Nanobody mutations against a DUF2188 domain-containing protein

The starting design is a 117-residue nanobody (VHH): EVQLVESGGGLVQPGRSLTLSCAASGFTVSTYVMGWYRQAPGKQRELVAAIRPGYDLEADSVKGRFTISRDNAKNSIYLQMNSLRPEDTALYYCAAGKRLRPDMDYWGQGTQVTVSS

Its target is a DUF2188 domain-containing protein: MPKGIVLLATPEGWRHSVLTEDGGMHCGRLTDVSVNADPAEARAAAAATVAELAHDFHETRVDVTWNPPREPGSWTAQVTVAASSPNTFP

All structures and binding outcomes here are computed, not measured. Numbering is sequential along each chain and follows no antibody scheme.

The binder's CDR2 lies along a target strand and the loop that follows it. Binder G54, D56, E58 and framework D60 pair backbone to backbone with target T31, R29, C27 and M25, respectively. Binder Y55 rests on target H16, L30 and T49, and binder R52 forms a salt bridge with E52 on a target helix. Farther along that helix, target F57 meets the binder's framework L47 and CDR3 residues L100 and P102, while binder R99 and R101 form salt bridges with target D56 and E59. Each round starts from the best design so far, and mutations carry forward only where stated.

1. L100M makes the nanobody a poorer predicted binder than the starting design. This CDR3 residue keeps its contact with target F57 and now also reaches target L53. The extra reach does not pay, perhaps because flexible methionine costs more to hold in place than leucine.

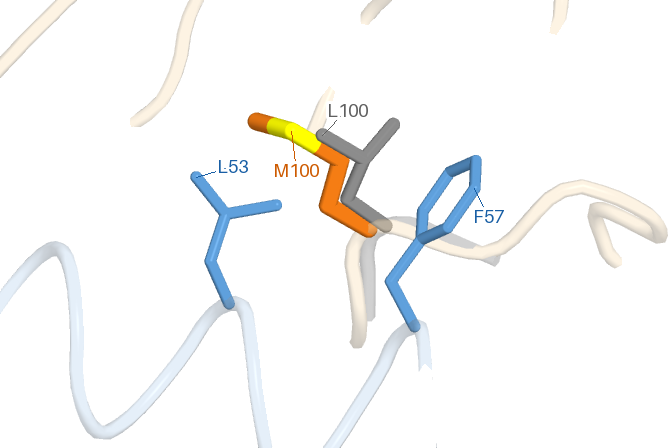
L100M beside target L53 and F57, with the old side chain gray, the new one orange and target residues blue. Each close-up shows one of several predicted models, with close polar atoms joined by dashes; the text goes by what most predictions agree on, which may be fewer bonds.

2. The G54R variant is set against the best design so far, and its predicted binding is inferior. Glycine's backbone hydrogen-bonds to target T31, but the arginine variant cannot be placed reliably, so contacts offer no explanation.

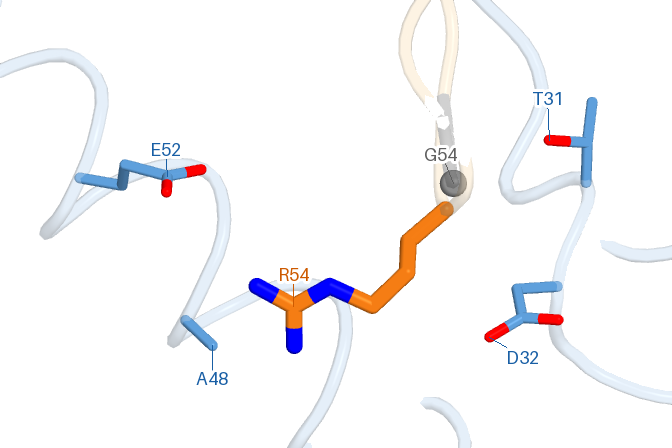
G54R with target T31, D32, A48 and E52.

3. In the predictions, L100I appears to compromise binding severely. Leucine rests on target F57, while the variant has no dependable binding geometry. Both side chains are hydrophobic and equal in size, which suggests that branching next to the backbone suits this site poorly.

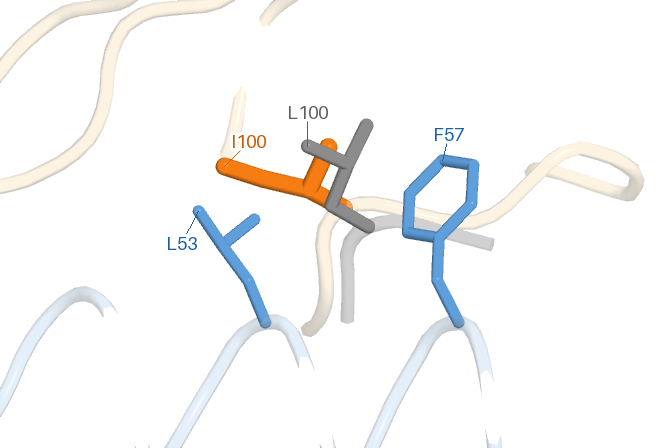
L100I with target L53 and F57.

4. Given G54N/D56T/R101N, the nanobody is expected to bind worse. Binder N54 adds contact with target D32. Binder T56 keeps its backbone pairing with target R29 but loses the salt bridge, and binder N101 gives up the bridge to target E59, only grazing the helix. Lost charge pairing may be responsible, though no mutation is isolated.

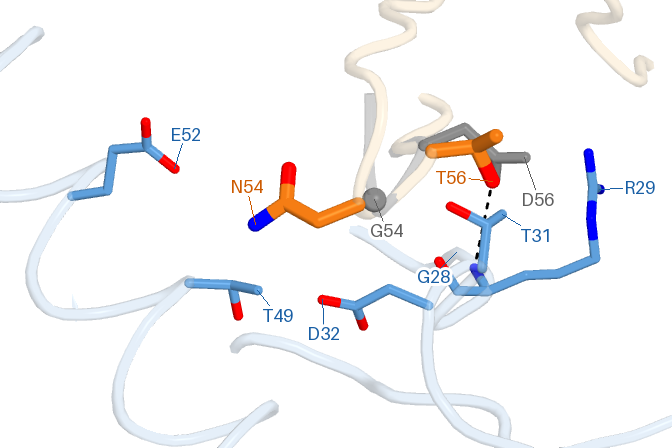
D56T and G54N with target R29, T31 and D32.

5. Relative to the best design so far, L57I gives a poorer predicted binder. Leucine sits against target H16 and H26, whereas isoleucine only brushes them, and binder Y55 also loses its packing on target H16. Moving the branch point seems to loosen the fit against the strands.

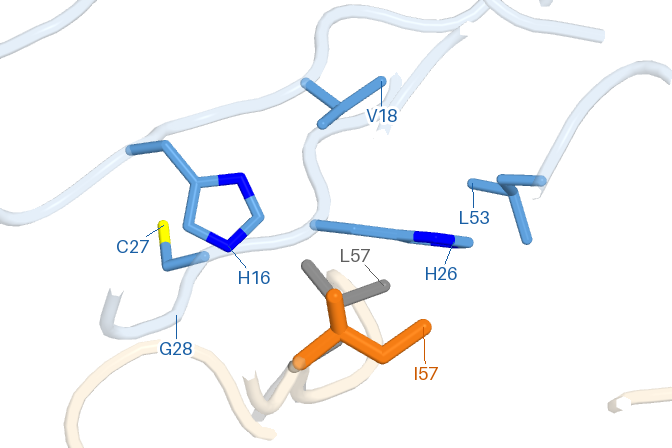
L57I with target H16, V18, H26, C27 and G28.

6. The R52H/L100F/P102L variant is far inferior to the best design so far in computed binding. It replaces the salt-bridge partner of target E52 with a mostly neutral histidine and alters the CDR3 residues on target F57. The resulting complex is too uncertain to show which change matters.

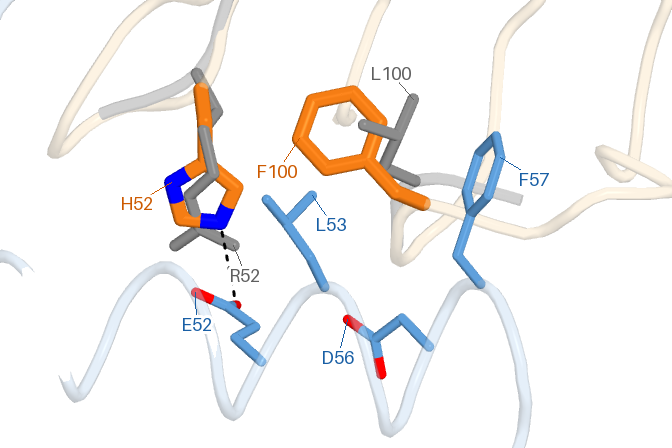
L100F and R52H with target E52, L53, D56 and F57.

7. As modelled, Y55F/L57I/E58D appears to weaken binding. Lacking the hydroxyl, binder F55 loses the hydrogen bond to target E52; it also leaves target H16 and T31 but stays on L30 and T49. Binder D58 retains backbone pairing with target C27. Binder I57 again sits loosely and, given round 5, could account for the decline.

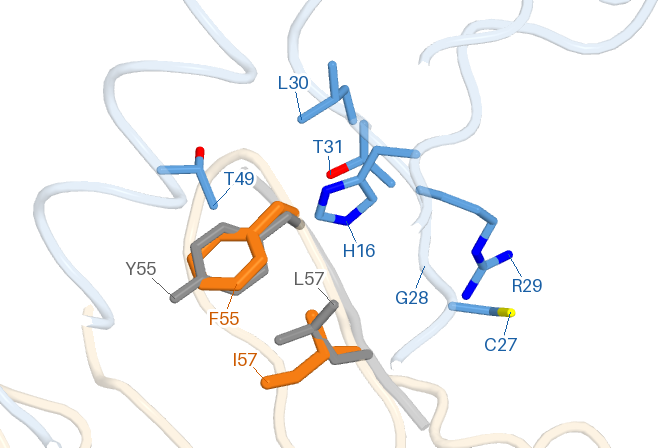
Y55F and L57I with target H16, C27, L30 and T49.

8. With Y55T/A59I/L100K, the nanobody is expected to bind far worse. The mutations remove the ring on target L30 and T49, add bulk near target M25 and H26, and put a charge where leucine met target F57. Any could hurt, and no reliable complex emerges.

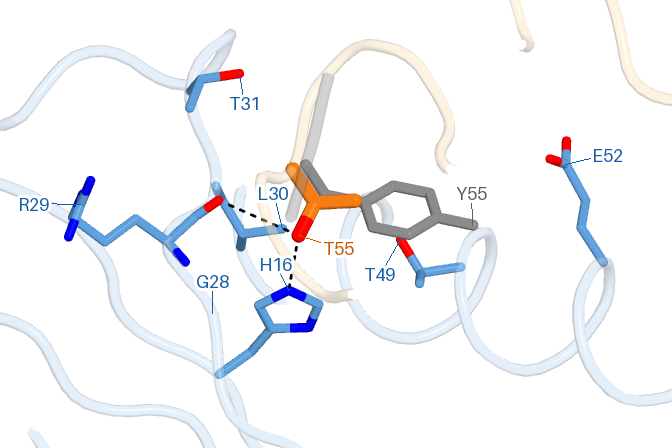
Y55T with target H16, L30, T49 and E52.

9. Y55T alone makes a poorer predicted binder than the best design so far. Its placement is uncertain, but threonine is probably too short to span target H16, L30, T49 and E52 as tyrosine does. The steeper fall in round 8 suggests that the accompanying mutations added harm.

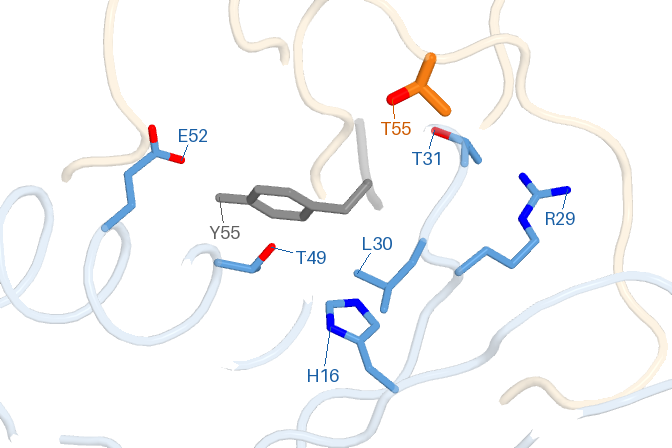
Y55T laid onto the earlier design's pose, with target H16, L30, T49 and E52.

10. Set against the best design so far, G54R/D56Q/L57Y shows far inferior predicted binding. It removes the charge facing target R29, enlarges the residue on target H16 and H26, and repeats G54R, already unfavorable alone. The new contacts cannot be read with confidence.

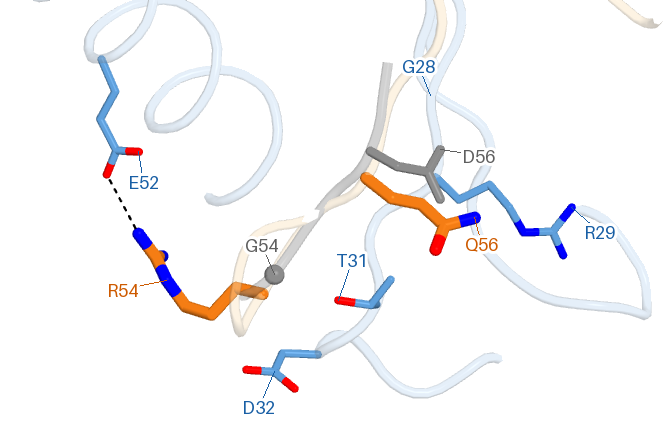
D56Q and G54R with target R29, T31, D32 and E52.

11. By computation, D56Y appears to compromise binding. Tyrosine lies against target G28, R29 and T31 and keeps the backbone pairing, but cannot form aspartate's salt bridge with target R29. Binder R99 also loses its bridge to target D56. Added surface seems a poor substitute for charge here.

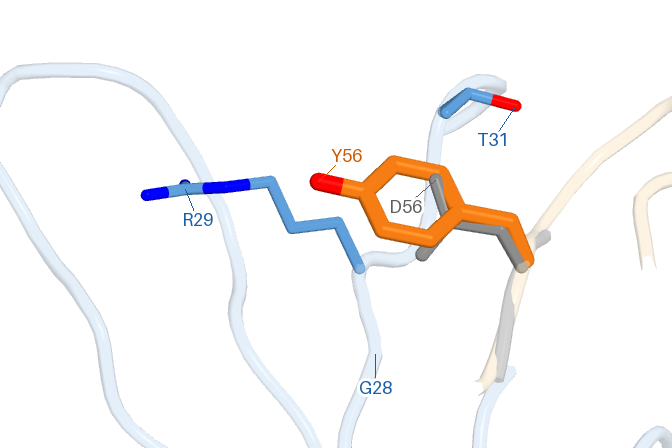
D56Y with target G28, R29 and T31.

12. If the nanobody carries Y55F/A59L/P102F, it is predicted to bind much worse. The hydroxyl that bonded to target E52 is gone, and larger residues replace the alanine near target M25 and the proline on target F57. With no trustworthy placement, the cause stays open.

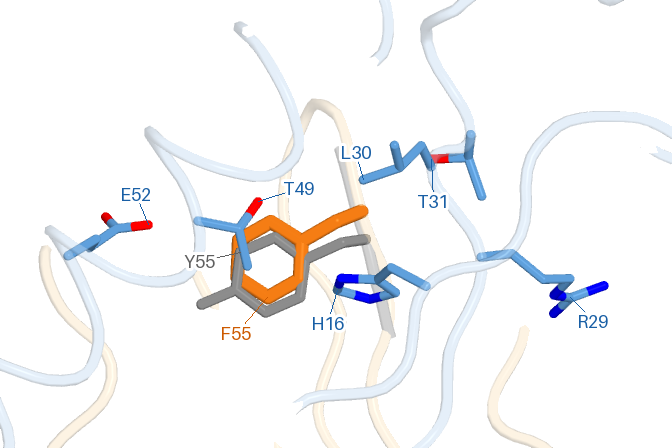
Y55F with target H16, L30, T49 and E52.

13. R101K leaves the nanobody a poorer predicted binder than the best design so far. Arginine bonds to the backbone of target D56 and pairs with target E59; lysine's contacts are unresolved. Since the charge is unchanged, arginine's reach or broader hydrogen bonding may matter in this design.

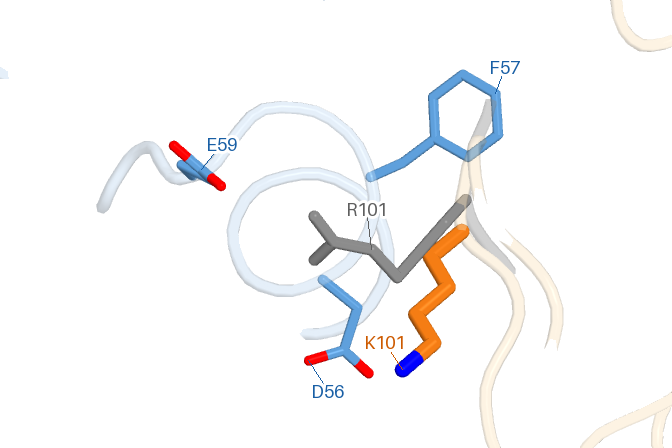
R101K with target D56, F57 and E59.

14. The Y55W variant is compared with the best design so far, and its predicted binding is far superior. Tryptophan keeps target T31 and T49 and gains L53, giving up packing on target H16 and L30 and the hydrogen bond to E52. Binder R52 and L57 gain packing on target E52 and C27, respectively, although binder R99 loses its salt bridge. The larger ring plausibly fits better against the helix. Y55W is carried forward.

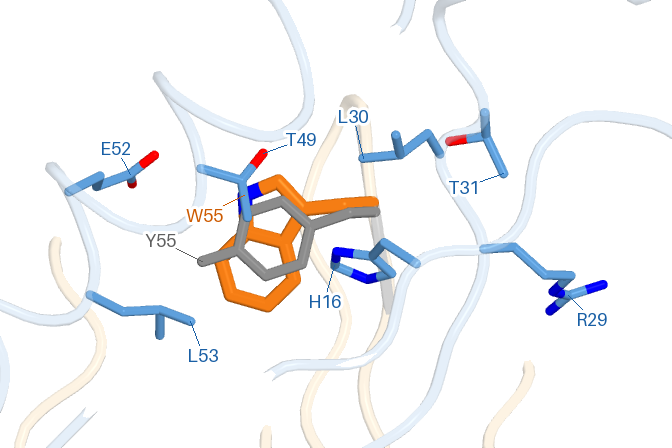
Y55W with target H16, L30, T49, E52 and L53.

15. In the model, P53H/D56E/E58Y appears to impair binding. Binder H53 gains a hydrogen bond to target D32, and binder Y58 keeps its backbone pairing with target C27. Binder E56 retains the salt bridge to target R29 but loses the backbone bond to target H16, and binder R52, L57 and D60 each lose some packing. These scattered losses may outweigh the gain.

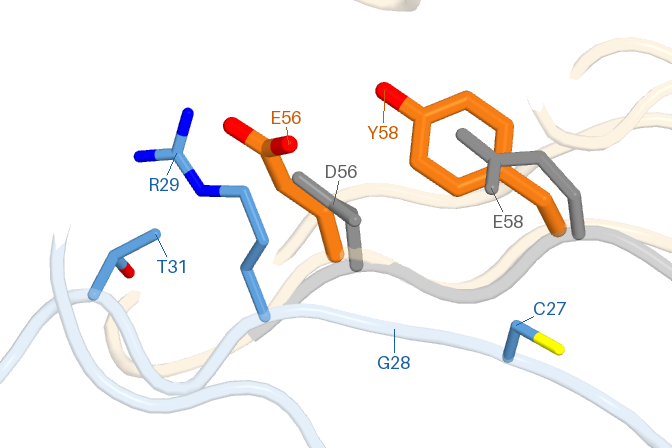
D56E and E58Y with target C27, G28, R29 and T31.

16. Given R52K/G54Q/P102R, the nanobody is expected to bind better. Binder K52 preserves the salt bridge to target E52, on which binder W55 now packs. Binder Q54 keeps the backbone bonds to target T31 and adds contact with target D32. Binder R102 stays on target F57 and hydrogen-bonds to its backbone, while binder R101 loses its bonds to target D56 and E59. The added contacts may explain the gain, but no single mutation can be credited. All three are carried forward.

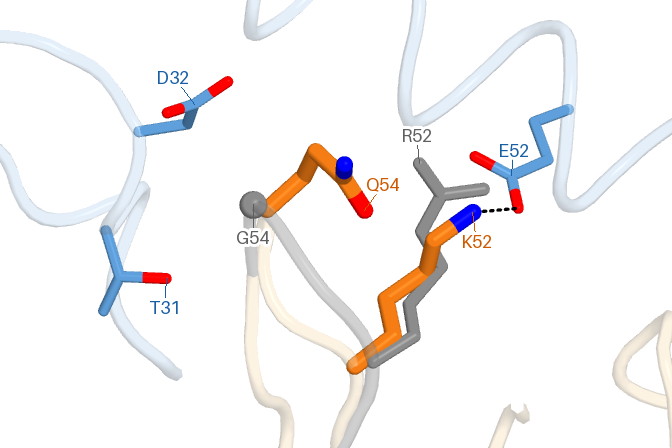
G54Q and R52K with target T31, D32 and E52.

17. Relative to this new best design, Q54L makes a far poorer predicted binder. Glutamine lies against target D32, whereas the leucine variant finds no convincing position. A hydrophobic side chain probably suits this acidic loop residue less well than an amide does.

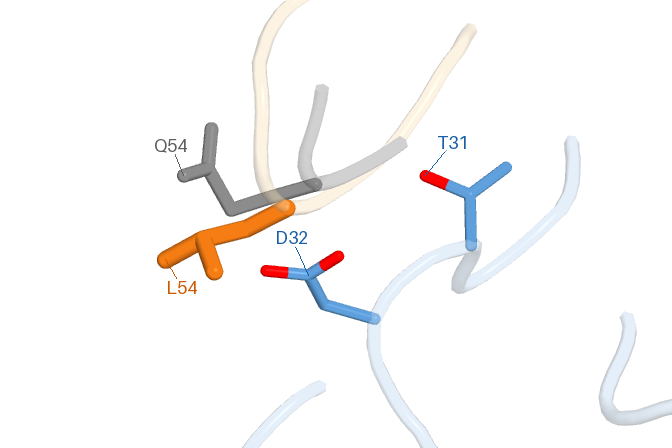
Q54L with target T31 and D32.

18. Against the best design so far, Q54L/W55Y/R99S is far inferior in computed binding. It shrinks the ring on target T49, E52 and L53 and removes the arginine resting on target D56. The variant's contacts are uncertain, and Q54L alone could explain a loss this large.

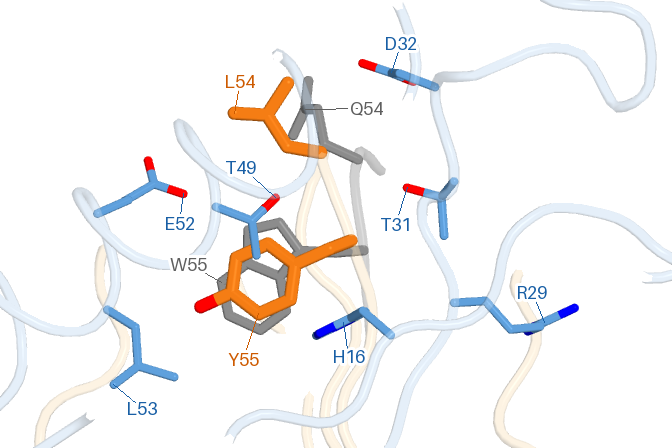
W55Y and Q54L with target T31, D32, T49, E52 and L53.

19. In the predictions, K52G/Q54R/W55F appears to compromise binding severely. Binder G52 loses the salt bridge to target E52, which binder R54 takes over. Binder F55 packs on target H16, L30 and T49 but no longer on E52 or L53. A reduced hold on the helix would fit round 14, though the effects are not separated.

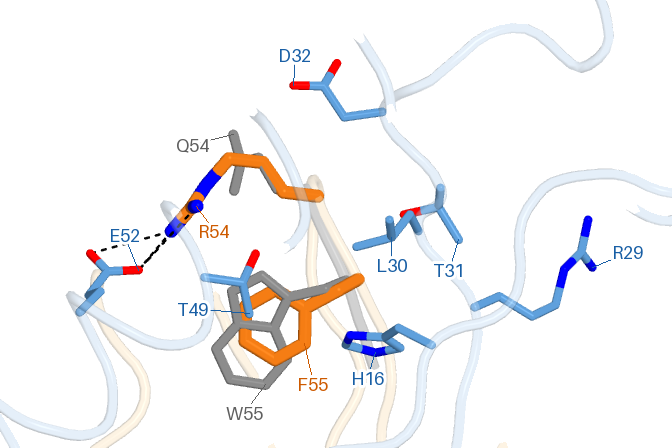
W55F and Q54R with target H16, L30, D32, T49 and E52.

The best design overall carries R52K/G54Q/Y55W/P102R and is predicted to bind far better than the start, with a confidently modelled interface: EVQLVESGGGLVQPGRSLTLSCAASGFTVSTYVMGWYRQAPGKQRELVAAIKPQWDLEADSVKGRFTISRDNAKNSIYLQMNSLRPEDTALYYCAAGKRLRRDMDYWGQGTQVTVSS

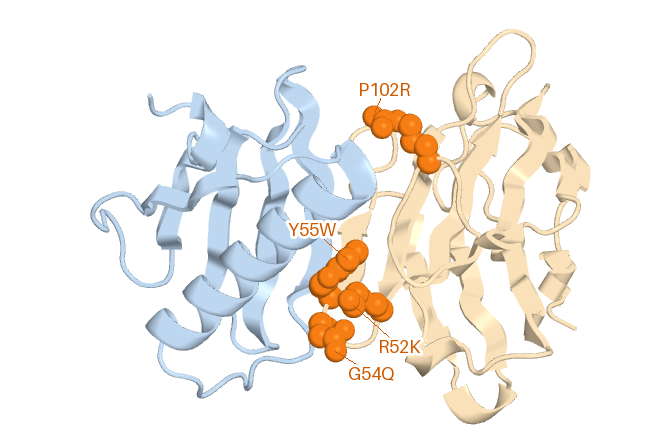
The whole final complex, with the target pale blue, the binder pale orange and side chains that differ from the start as orange spheres.

The predictions favor a binder whose CDR2 backbone pairs with target C27, R29 and T31 while its side chains reach the neighboring helix. The clearest preference is tryptophan at binder position 55, against target T49, E52 and L53. They also favor aspartate at binder 56 for target R29 and leucine at binder 57 for target H16 and H26. In CDR3, leucine at 100 suits target F57 better than methionine or isoleucine does. Binder K52 facing target E52, Q54 beside target D32 and R102 on target F57 are favored as a set.

The predictions argue against isoleucine at binder 57 or 100, threonine at 55, leucine or arginine at 54, loss of the negative charge at 56 and, at least in the starting design, lysine at 101. Similar chemistry is no guarantee on this surface, where even swaps that preserve size or charge lower predicted binding.